# Side-chain swaps in a nanobody against a fungal thioredoxin-like protein

The starting design was a nanobody (VHH) of 118 residues, modelled against a thioredoxin-like fold domain-containing protein from Ustilaginomycotina.

Target sequence: MALPPSLQALSIGSLTAPNTLELFLDYLCPFSAKQLKGVNEHLLPLVIGDSAQYKDQVRIVIRPYPQPWHSSSTLLHESALAVAKIALTDPAVTAIPERNAFWLYSLELMKEQERFFDGPARGKAPDQIRGELATLAIETVGEGPKKRKQNAIHRDLQATPLGQSVKNLIRVEKEGNGGSAVVPELKYCVKLGRQNGIHVTPTCLWNGLVEGSISSSFDQAAWRDFLGKQIA

Starting nanobody: ELQLVESGGGLVQAGGSLTVSCAASGRTISTYSLGWSRQAPGKERELVAVINAGGFTFYADTVKGRFTISRDNAKNTLYLQMNSLKPEDTAMYYCAAWRLGLNAETYWGQGTQVTVSG

Folding the sequences together gives this model.
């Protein structure tokens, strides 16, 4: 399950890991949010880091997969794909979750998803939502929370290379129907989901096969049990 | 700390070409995203071009097809080749280097002036 060059940041964990977990997620799906939070809190300590019981055994890939019944979902996914493209760097750096801007922004989108549900977003134009998403990306990965309170020049965030890059990548032209600059990446993600027969989010693939035993409710003990059966 | 120093700015006739450079010191740039922004008098700073650590590039619409960003990690240097220059390209050009994430870093140079007459 290769990634295009522009989307290598969708992956965390060792590139030489013998096992791959793929998470097909929608940023506006509440169960996708529960799945990603659980993976971050319960799975990562088992597979990433010097103290991990299954260190370097599992590579984790987020597969962005917007569903058409969440009307703002495409906008959130485009902002995440913009971050993935801008943040691309040495794979050894993006393998580390705390240094992977796409991973960090994905967690924040899931945490903040209710702002963009059909109800709360119903009175917002798409460009207003794009503006909110660009600001959220800057605040999450461009100026960490600890620096915002100590920096009185809050408006400088919009002039940063990150802020301008996100805004440029997710904007649409006044005329035509061509979409944003990240539509090619979005089309790739949707095509991959369709080709794999993925009909619902979250859906987890273990080594390329749908793994129905994985629940968004898995705690650390459940993940340890799963890994013990799959890796032993 | 990463320090950035631009050079190569100057006066050029409309339709001409100019290369500006940004030399980095203190750290290697290999894991940084790099970019050029510009600011004309009385205007907001605007993004011109970005090249990420993987070599992926993107440009502002106003410069597409005329400007080329490149990086040389071995020389710790960023470049902007500017062709078919217009008076509207007159600005102070700033290089930047950034890494994203929980401990994000952004560094800026002091700028180099490009003036296009014609």
């Amino acid at each position: 399950m290769a990634l295009p060059p522009s989307l290598q940041a969708l992956s965390i964990g060792s590139l030489t890991a013998p096992n791959t977990l793929e998470l097909f997620l929608d940023y506006l799906c509440p169960f996708s949010a529960k799945q990603l939070k659980g993976v971050n809190e319960h799975l990562l300590p088992l597979v990433i880091g010097d103290s991990a019981q299954y260190k370097d055994q599992v590579r984790i890939v987020i597969r962005p997969y917007p569903q058409p019944w969440h009307s703002s979902s495409t906008l959130l996914h485009e902002s995440a794909l913009a971050v993935a493209k801008i943040a691309l760097t040495d794979p050894a750096v993006t393998a580390i979750p705390e240094r992977n801007a796409f991973w960090l922004y994905s967690l924040e989108l899931m945490k903040e998803q209710e702002r963009f549900f059909d109800g709360p977003a119903r009175g917002k134009a798409p460009d207003q939502i794009r503006g909110e998403l660009a600001t959220l990306a800057i605040e999450t990965v461009g100026e960490g929370p600890k620096k915002r309170k100590q920096n009185a020049i809050h408006r400088d965030l919009q002039a940063t290379p990150l802020g301008q890059s996100v805004k440029n990548l997710i904007r649409v032209e006044k005329e035509g129907n061509g979409g944003s600059a990240v539509v090619p990446e979005l089309k790739y993600c949707v095509k991959l989901g369709r080709q794999n027969g993925i009909h619902v989010t979250p859906t987890c693939l273990w080594n390329g096969l749908v793994e129905g035993s994985i629940s968004s409710s898995f705690d650390q003990a459940a993940w340890r049990d799963f890994l013990g059966k799959q890796i032993a | 700390e990463l320090q950035l120093v631009e050079s190569g700015g100057g006066l050029v006739q409309a339709g001409g070409s100019l290369t500006v450079s940004c030399a980095a010191s203190g750290r290697t740039i290999s894991t940084y995203s790099l970019g050029w922004s510009r600011q004309a008098p009385g205007k907001e700073r605007e993004l011109v071009a970005v090249i990420n650590a993987g070599g992926f590039t993107f440009y502002a619409d106003t410069v597409k097809g005329r400007f080329t960003i490149s990086r040389d990690n071995a020389k710790n240097t960023l470049y902007l080749q500017m062709n078919s220059l217009k008076p509207e390209d007159t600005a102070m050009y700033y290089c930047a280097a950034w890494r994203l994430g929980l401990n994000a870093e952004t560094y800026w140079g002091q700028g180099t002036q490009v003036t296009v007459s014609g």

Numbering runs sequentially along each chain and follows no antibody scheme. All structures were computed, and each swap's effect was judged from a model's assessment of the interface, with nothing measured.

The nanobody used all three binding loops, or CDRs. CDR1 and CDR2 met target residues Lys85 to Thr89, where a helix gives way to a loop. In CDR3, Leu100 nestled among target Ala87, Ala101, Val141 and Leu162, and Trp98 lay against target Pro161. From the framework, Trp108 also touched that proline, Leu47 rested on target Gln164 and Ser165, and Asp61 formed a salt bridge with target Arg171.

Each round was built on, and compared with, the best design so far, called the parent sequence.

## Round 1: Asn52 to Trp and Ala53 to Asn

Swapping Asn52 to Trp and Ala53 to Asn in CDR2 was disfavored by the calculation. Asn52 had hydrogen-bonded to the backbone of target Lys85 and touched target Leu88, while Ala53 sat against target Thr89. The variant could not be placed reliably on the target. Crowding by the larger side chains was a possible cause, and neither swap was kept.

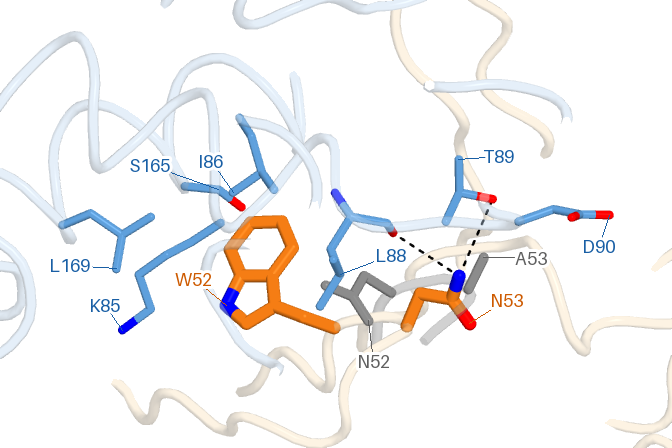
Asn52 to Trp and Ala53 to Asn, with old side chains in gray, new ones in orange and target residues, including Lys85, Leu88 and Thr89, in blue. These views use one predicted model apiece and draw its polar contacts as dashes; a bond that most other predictions lack is treated as absent in the text.

## Round 2: Ser33 to Val

Ser33 to Val, in CDR1, was predicted to stabilize the complex. Serine had made a hydrogen bond to the backbone of target Ile86, whereas valine packed against that residue. A nonpolar partner probably suited isoleucine better, since a hydroxyl must give up water to bond within an interface. Val33 entered the parent sequence.

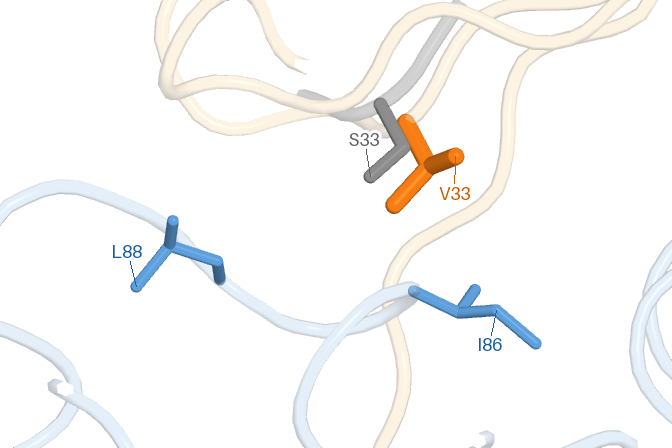
Ser33 to Val beside target Ile86 and Leu88.

## Round 3: Ser30 to Asp and Phe56 to Tyr

The pairing of Ser30 to Asp in CDR1 with Phe56 to Tyr in CDR2 was predicted to destabilize the complex. Ser30 had grazed target Thr89, and aspartate found no lasting partner. Tyrosine lay on target Lys85 as phenylalanine had. Farther away, binder Leu100 lost its packing on target Val141, as did binder Leu102 on target Glu98. The effects of the swaps could not be separated, and both were dropped.

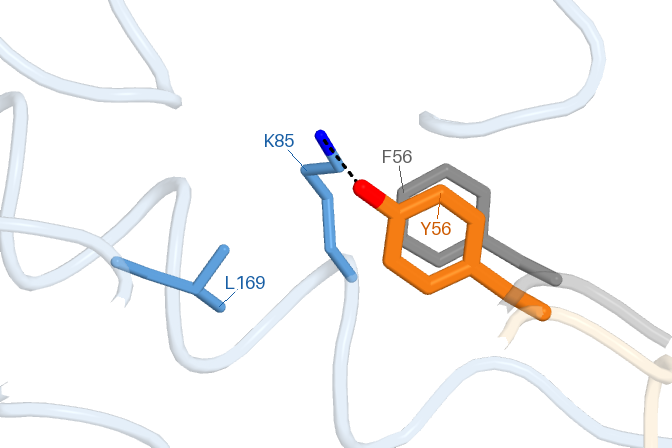
Phe56 to Tyr with target Lys85 and Leu169.

## Round 4: Gly54 to Thr

The calculation favored Gly54 to Thr in CDR2. Glycine, lacking a side chain, had only brushed target Leu88. Threonine reached both Leu88 and Thr89 in that target loop, which suggested that it filled unused space. Thr54 was carried forward.

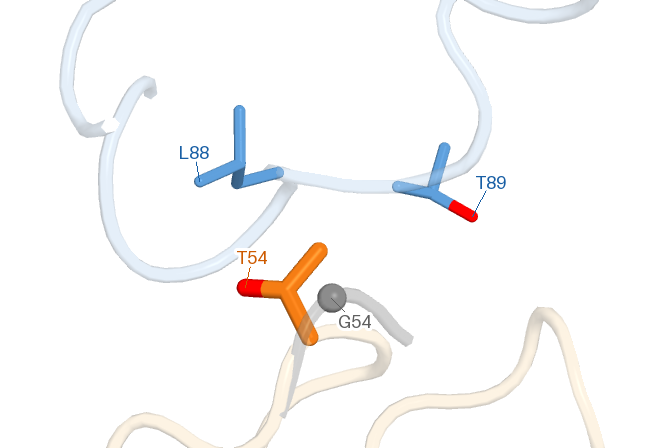
Gly54 to Thr next to target Leu88 and Thr89.

## Round 5: Thr31 to Ile

Changing Thr31 to Ile in CDR1 left the predicted stability about the same. Threonine's glancing contact with target Thr89 disappeared, while binder Leu47 picked up packing on target Ser165. With no steady partner, isoleucine apparently had nothing to bury its nonpolar surface against. The parent sequence kept Thr31.

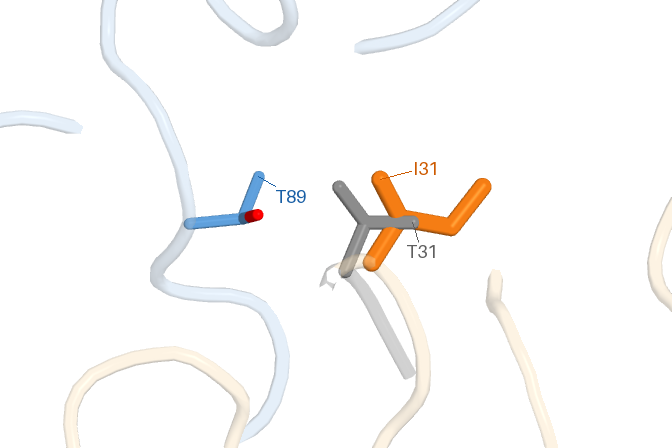
Thr31 to Ile near target Thr89.

## Round 6: Val33 to Ser

Val33 to Ser, restoring the original CDR1 residue, was strongly disfavored by the calculation. The hydrogen bond to the backbone of target Ile86 returned in place of valine's packing, and target Ser165 traded contact with binder Phe58 for contact with binder Leu47. The preference seen in round 2 thus held with Thr54 present, and valine stayed.

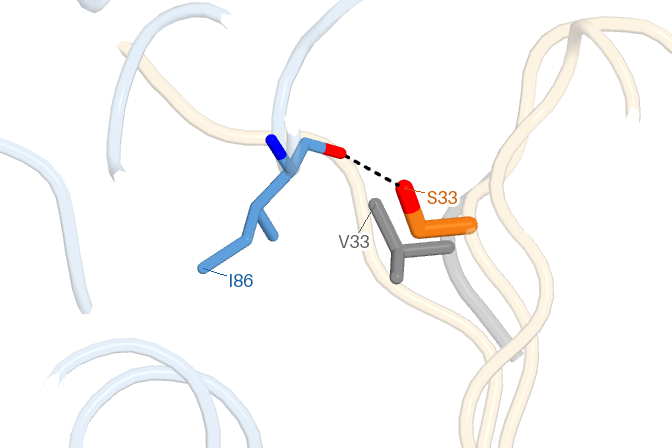
Val33 to Ser beside target Ile86.

## Round 7: Asn52 to Ser

In CDR2, Asn52 to Ser was predicted to destabilize the complex greatly. Asparagine had bonded to the backbone of target Lys85, and with serine the model found no dependable binding arrangement. Serine can also form hydrogen bonds, but it may have been too short to make this one. The swap was discarded.

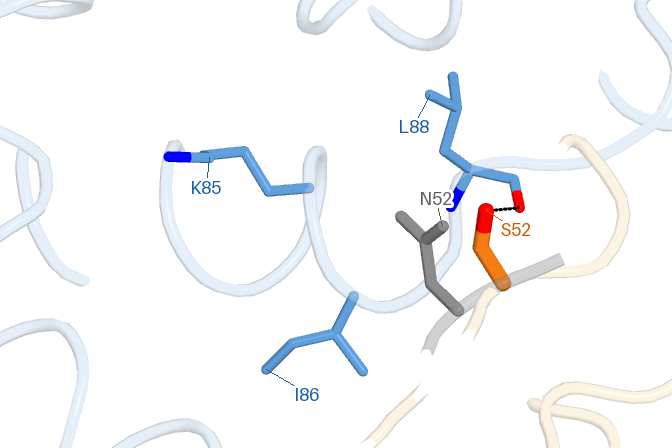
Asn52 to Ser with target Lys85, Ile86 and Leu88.

## Round 8: Trp98 to Lys

The calculation heavily disfavored Trp98 to Lys in CDR3. Tryptophan had covered target Pro161, while lysine lay against target Gly142. Binder Ala104 lost its own contact with that glycine, and the backbone of binder Leu47 lost a hydrogen bond to target Gln164. Aromatic rings stack well on proline, and a flexible, charged chain was probably a poor substitute. Trp98 was retained.

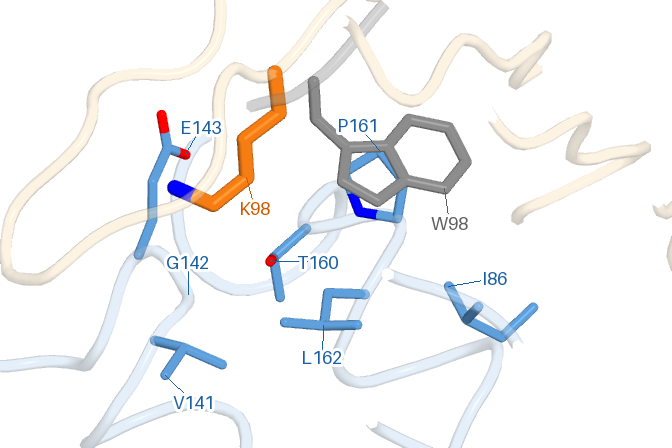
Trp98 to Lys among target residues including Gly142, Pro161 and Leu162.

## Round 9: Thr31 to Ala

Thr31 to Ala was neither favored nor disfavored to any clear degree. Alanine skimmed target Thr89 much as threonine had. Elsewhere, binder Leu47 gained contact with target Ser165, and binder Glu44 came near the similarly charged target Asp156. Together with round 5, this suggested that the side chain at this CDR1 position mattered little. The parent sequence was unchanged.

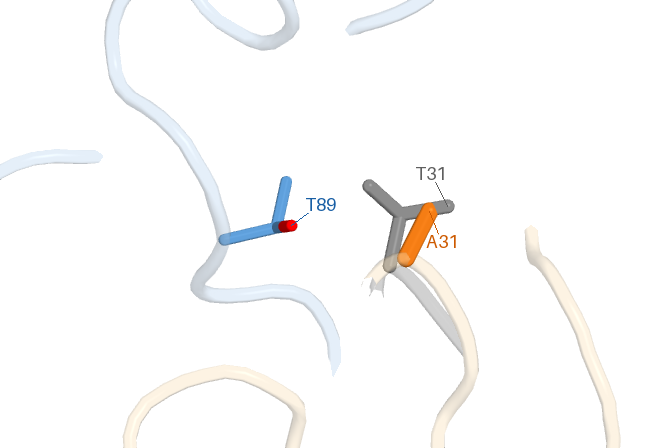
Thr31 to Ala near target Thr89.

## Round 10: Asn52 to Trp

Asn52 to Trp, this time alone, was strongly disfavored by the calculation. As in round 1, no trustworthy placement emerged, so there were no new contacts to inspect. The swap was damaging without any change at position 53, plausibly because the bulky ring could not reproduce asparagine's bond to the backbone of target Lys85. Asn52 remained.

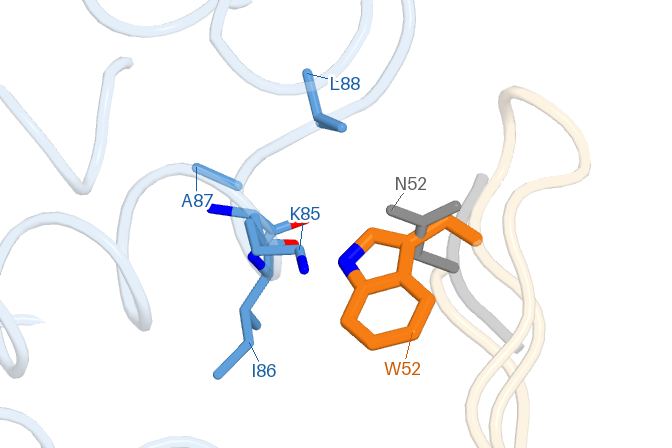
Asn52 to Trp with target Lys85, Ile86, Ala87 and Leu88.

## Round 11: Ala53 to Ser

Swapping Ala53 to Ser in CDR2 was predicted to destabilize the complex. Alanine had rested on target Thr89, whereas serine hydrogen-bonded to that residue and to the backbone of target Leu88. These contacts alone did not explain the result, though the new bonds may not have repaid the cost of stripping water from the hydroxyl. Alanine was kept.

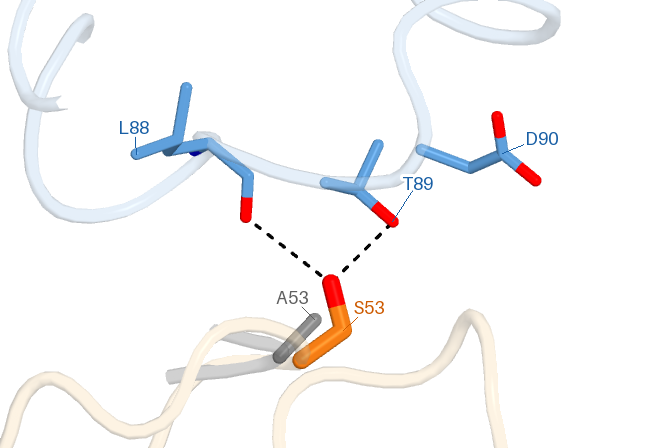
Ala53 to Ser beside target Leu88, Thr89 and Asp90.

## Round 12: Phe56 to Ser

For Phe56 to Ser in CDR2, the prediction was a large destabilization. The ring had spanned target Lys85 and Leu169, and serine held on to neither. Binder Phe58 gained contact with Lys85 but lost target Ser165 and Asn168, and binder Leu47 lost its backbone bond to target Gln164. Removing the ring seemed to unsettle the neighboring packing too, and the swap was rejected.

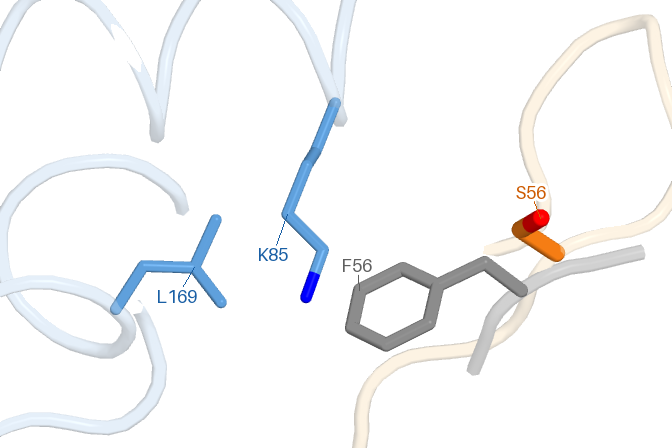
Phe56 to Ser with target Lys85 and Leu169.

## Round 13: Tyr59 to Ile and Gly101 to Lys

Together, Tyr59 to Ile in CDR2 and Gly101 to Lys in CDR3 were disfavored by the calculation. Isoleucine gave up tyrosine's faint contact with target Asn168. Lysine preserved glycine's main-chain hydrogen bond with target Val141 but added no side-chain contact. Binder Ala104 gained a main-chain bond with target Gly142, while binder Phe58 parted from target Ser165. These mixed changes singled out neither swap, and both were left behind.

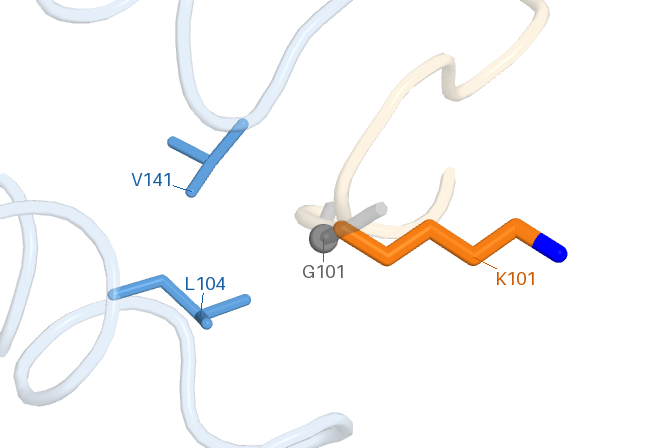
Gly101 to Lys near target Leu104 and Val141.

## Round 14: Leu102 to Glu and Thr106 to Glu

Leu102 to Glu and Thr106 to Glu, both in CDR3, were predicted to stabilize the complex greatly. Leu102 had packed against target Glu98. Glutamate kept that contact, and its backbone formed hydrogen bonds with the Glu98 backbone and with target Arg148. Thr106 had lacked a steady partner, whereas Glu106 made a salt bridge with target Lys147. Binder Trp98 also gained packing on target Leu162.

Negative charge plausibly complemented this basic stretch of target helix, although neither swap was tested alone. Both joined the parent sequence.

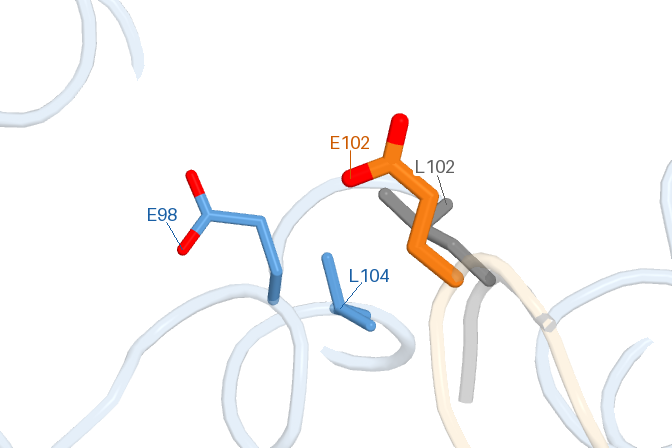
Leu102 to Glu with target Glu98 and Leu104.

## Round 15: Asn52 to Tyr

The calculation strongly disfavored Asn52 to Tyr in CDR2. The bond to the backbone of target Lys85 gave way to packing on target Leu169, and the nanobody shifted. Binder Thr31 and Arg99 now met target Leu88, and binder Phe56 reached target Ala181. However, binder Ala53 and Thr54 lost their packing on target Thr89 and Leu88 respectively, and binder Gly101 lost its bond with target Val141. The new contacts apparently did not make up for the old, and the swap was not kept.

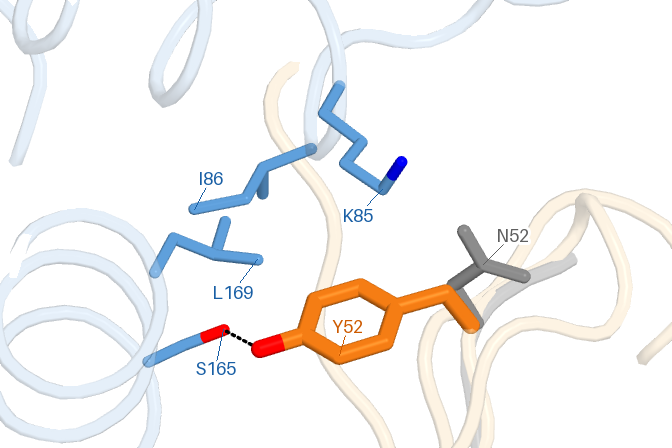
Asn52 to Tyr, with the old binder laid onto the new pose, near target Lys85, Ile86, Ser165 and Leu169.

## The final design

The best design came from round 14 and carried Ser33 to Val, Gly54 to Thr, Leu102 to Glu and Thr106 to Glu. The calculation strongly favored it over the start, and its interface was predicted with confidence.

Final nanobody: ELQLVESGGGLVQAGGSLTVSCAASGRTISTYVLGWSRQAPGKERELVAVINATGFTFYADTVKGRFTISRDNAKNTLYLQMNSLKPEDTAMYYCAAWRLGENAEEYWGQGTQVTVSG

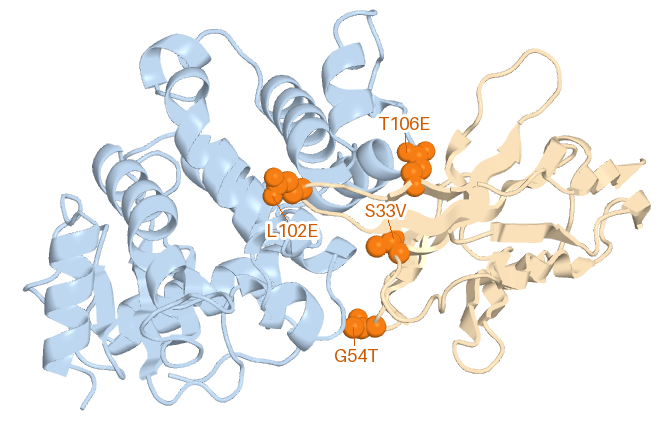
The whole final complex, with the target in pale blue, the binder in pale orange and the side chains that differ from the start as orange spheres.

## What this target wants from a binder

Along target Lys85 to Thr89, the predictions favored compact, closely fitting binder residues: Val33 against Ile86, Ala53 against Thr89 and Thr54 against Leu88. They also favored Asn52 for its bond to the Lys85 backbone, over serine, tryptophan or tyrosine.

Aromatic rings were preferred at binder Phe56, across target Lys85 and Leu169, and at binder Trp98, on target Pro161. The CDR3 glutamates at 102 and 106 were favored as a pair near target Lys147 and Arg148. Binder Leu47, Phe58, Asp61, Leu100 and Trp108 also contributed to the modelled interface but were never varied, while position 31 tolerated both a smaller and a larger side chain.

The predictions argued against replacing Asn52, removing the rings at 56 or 98, or trading the nonpolar packing at 33 or 53 for serine, even where serine added hydrogen bonds.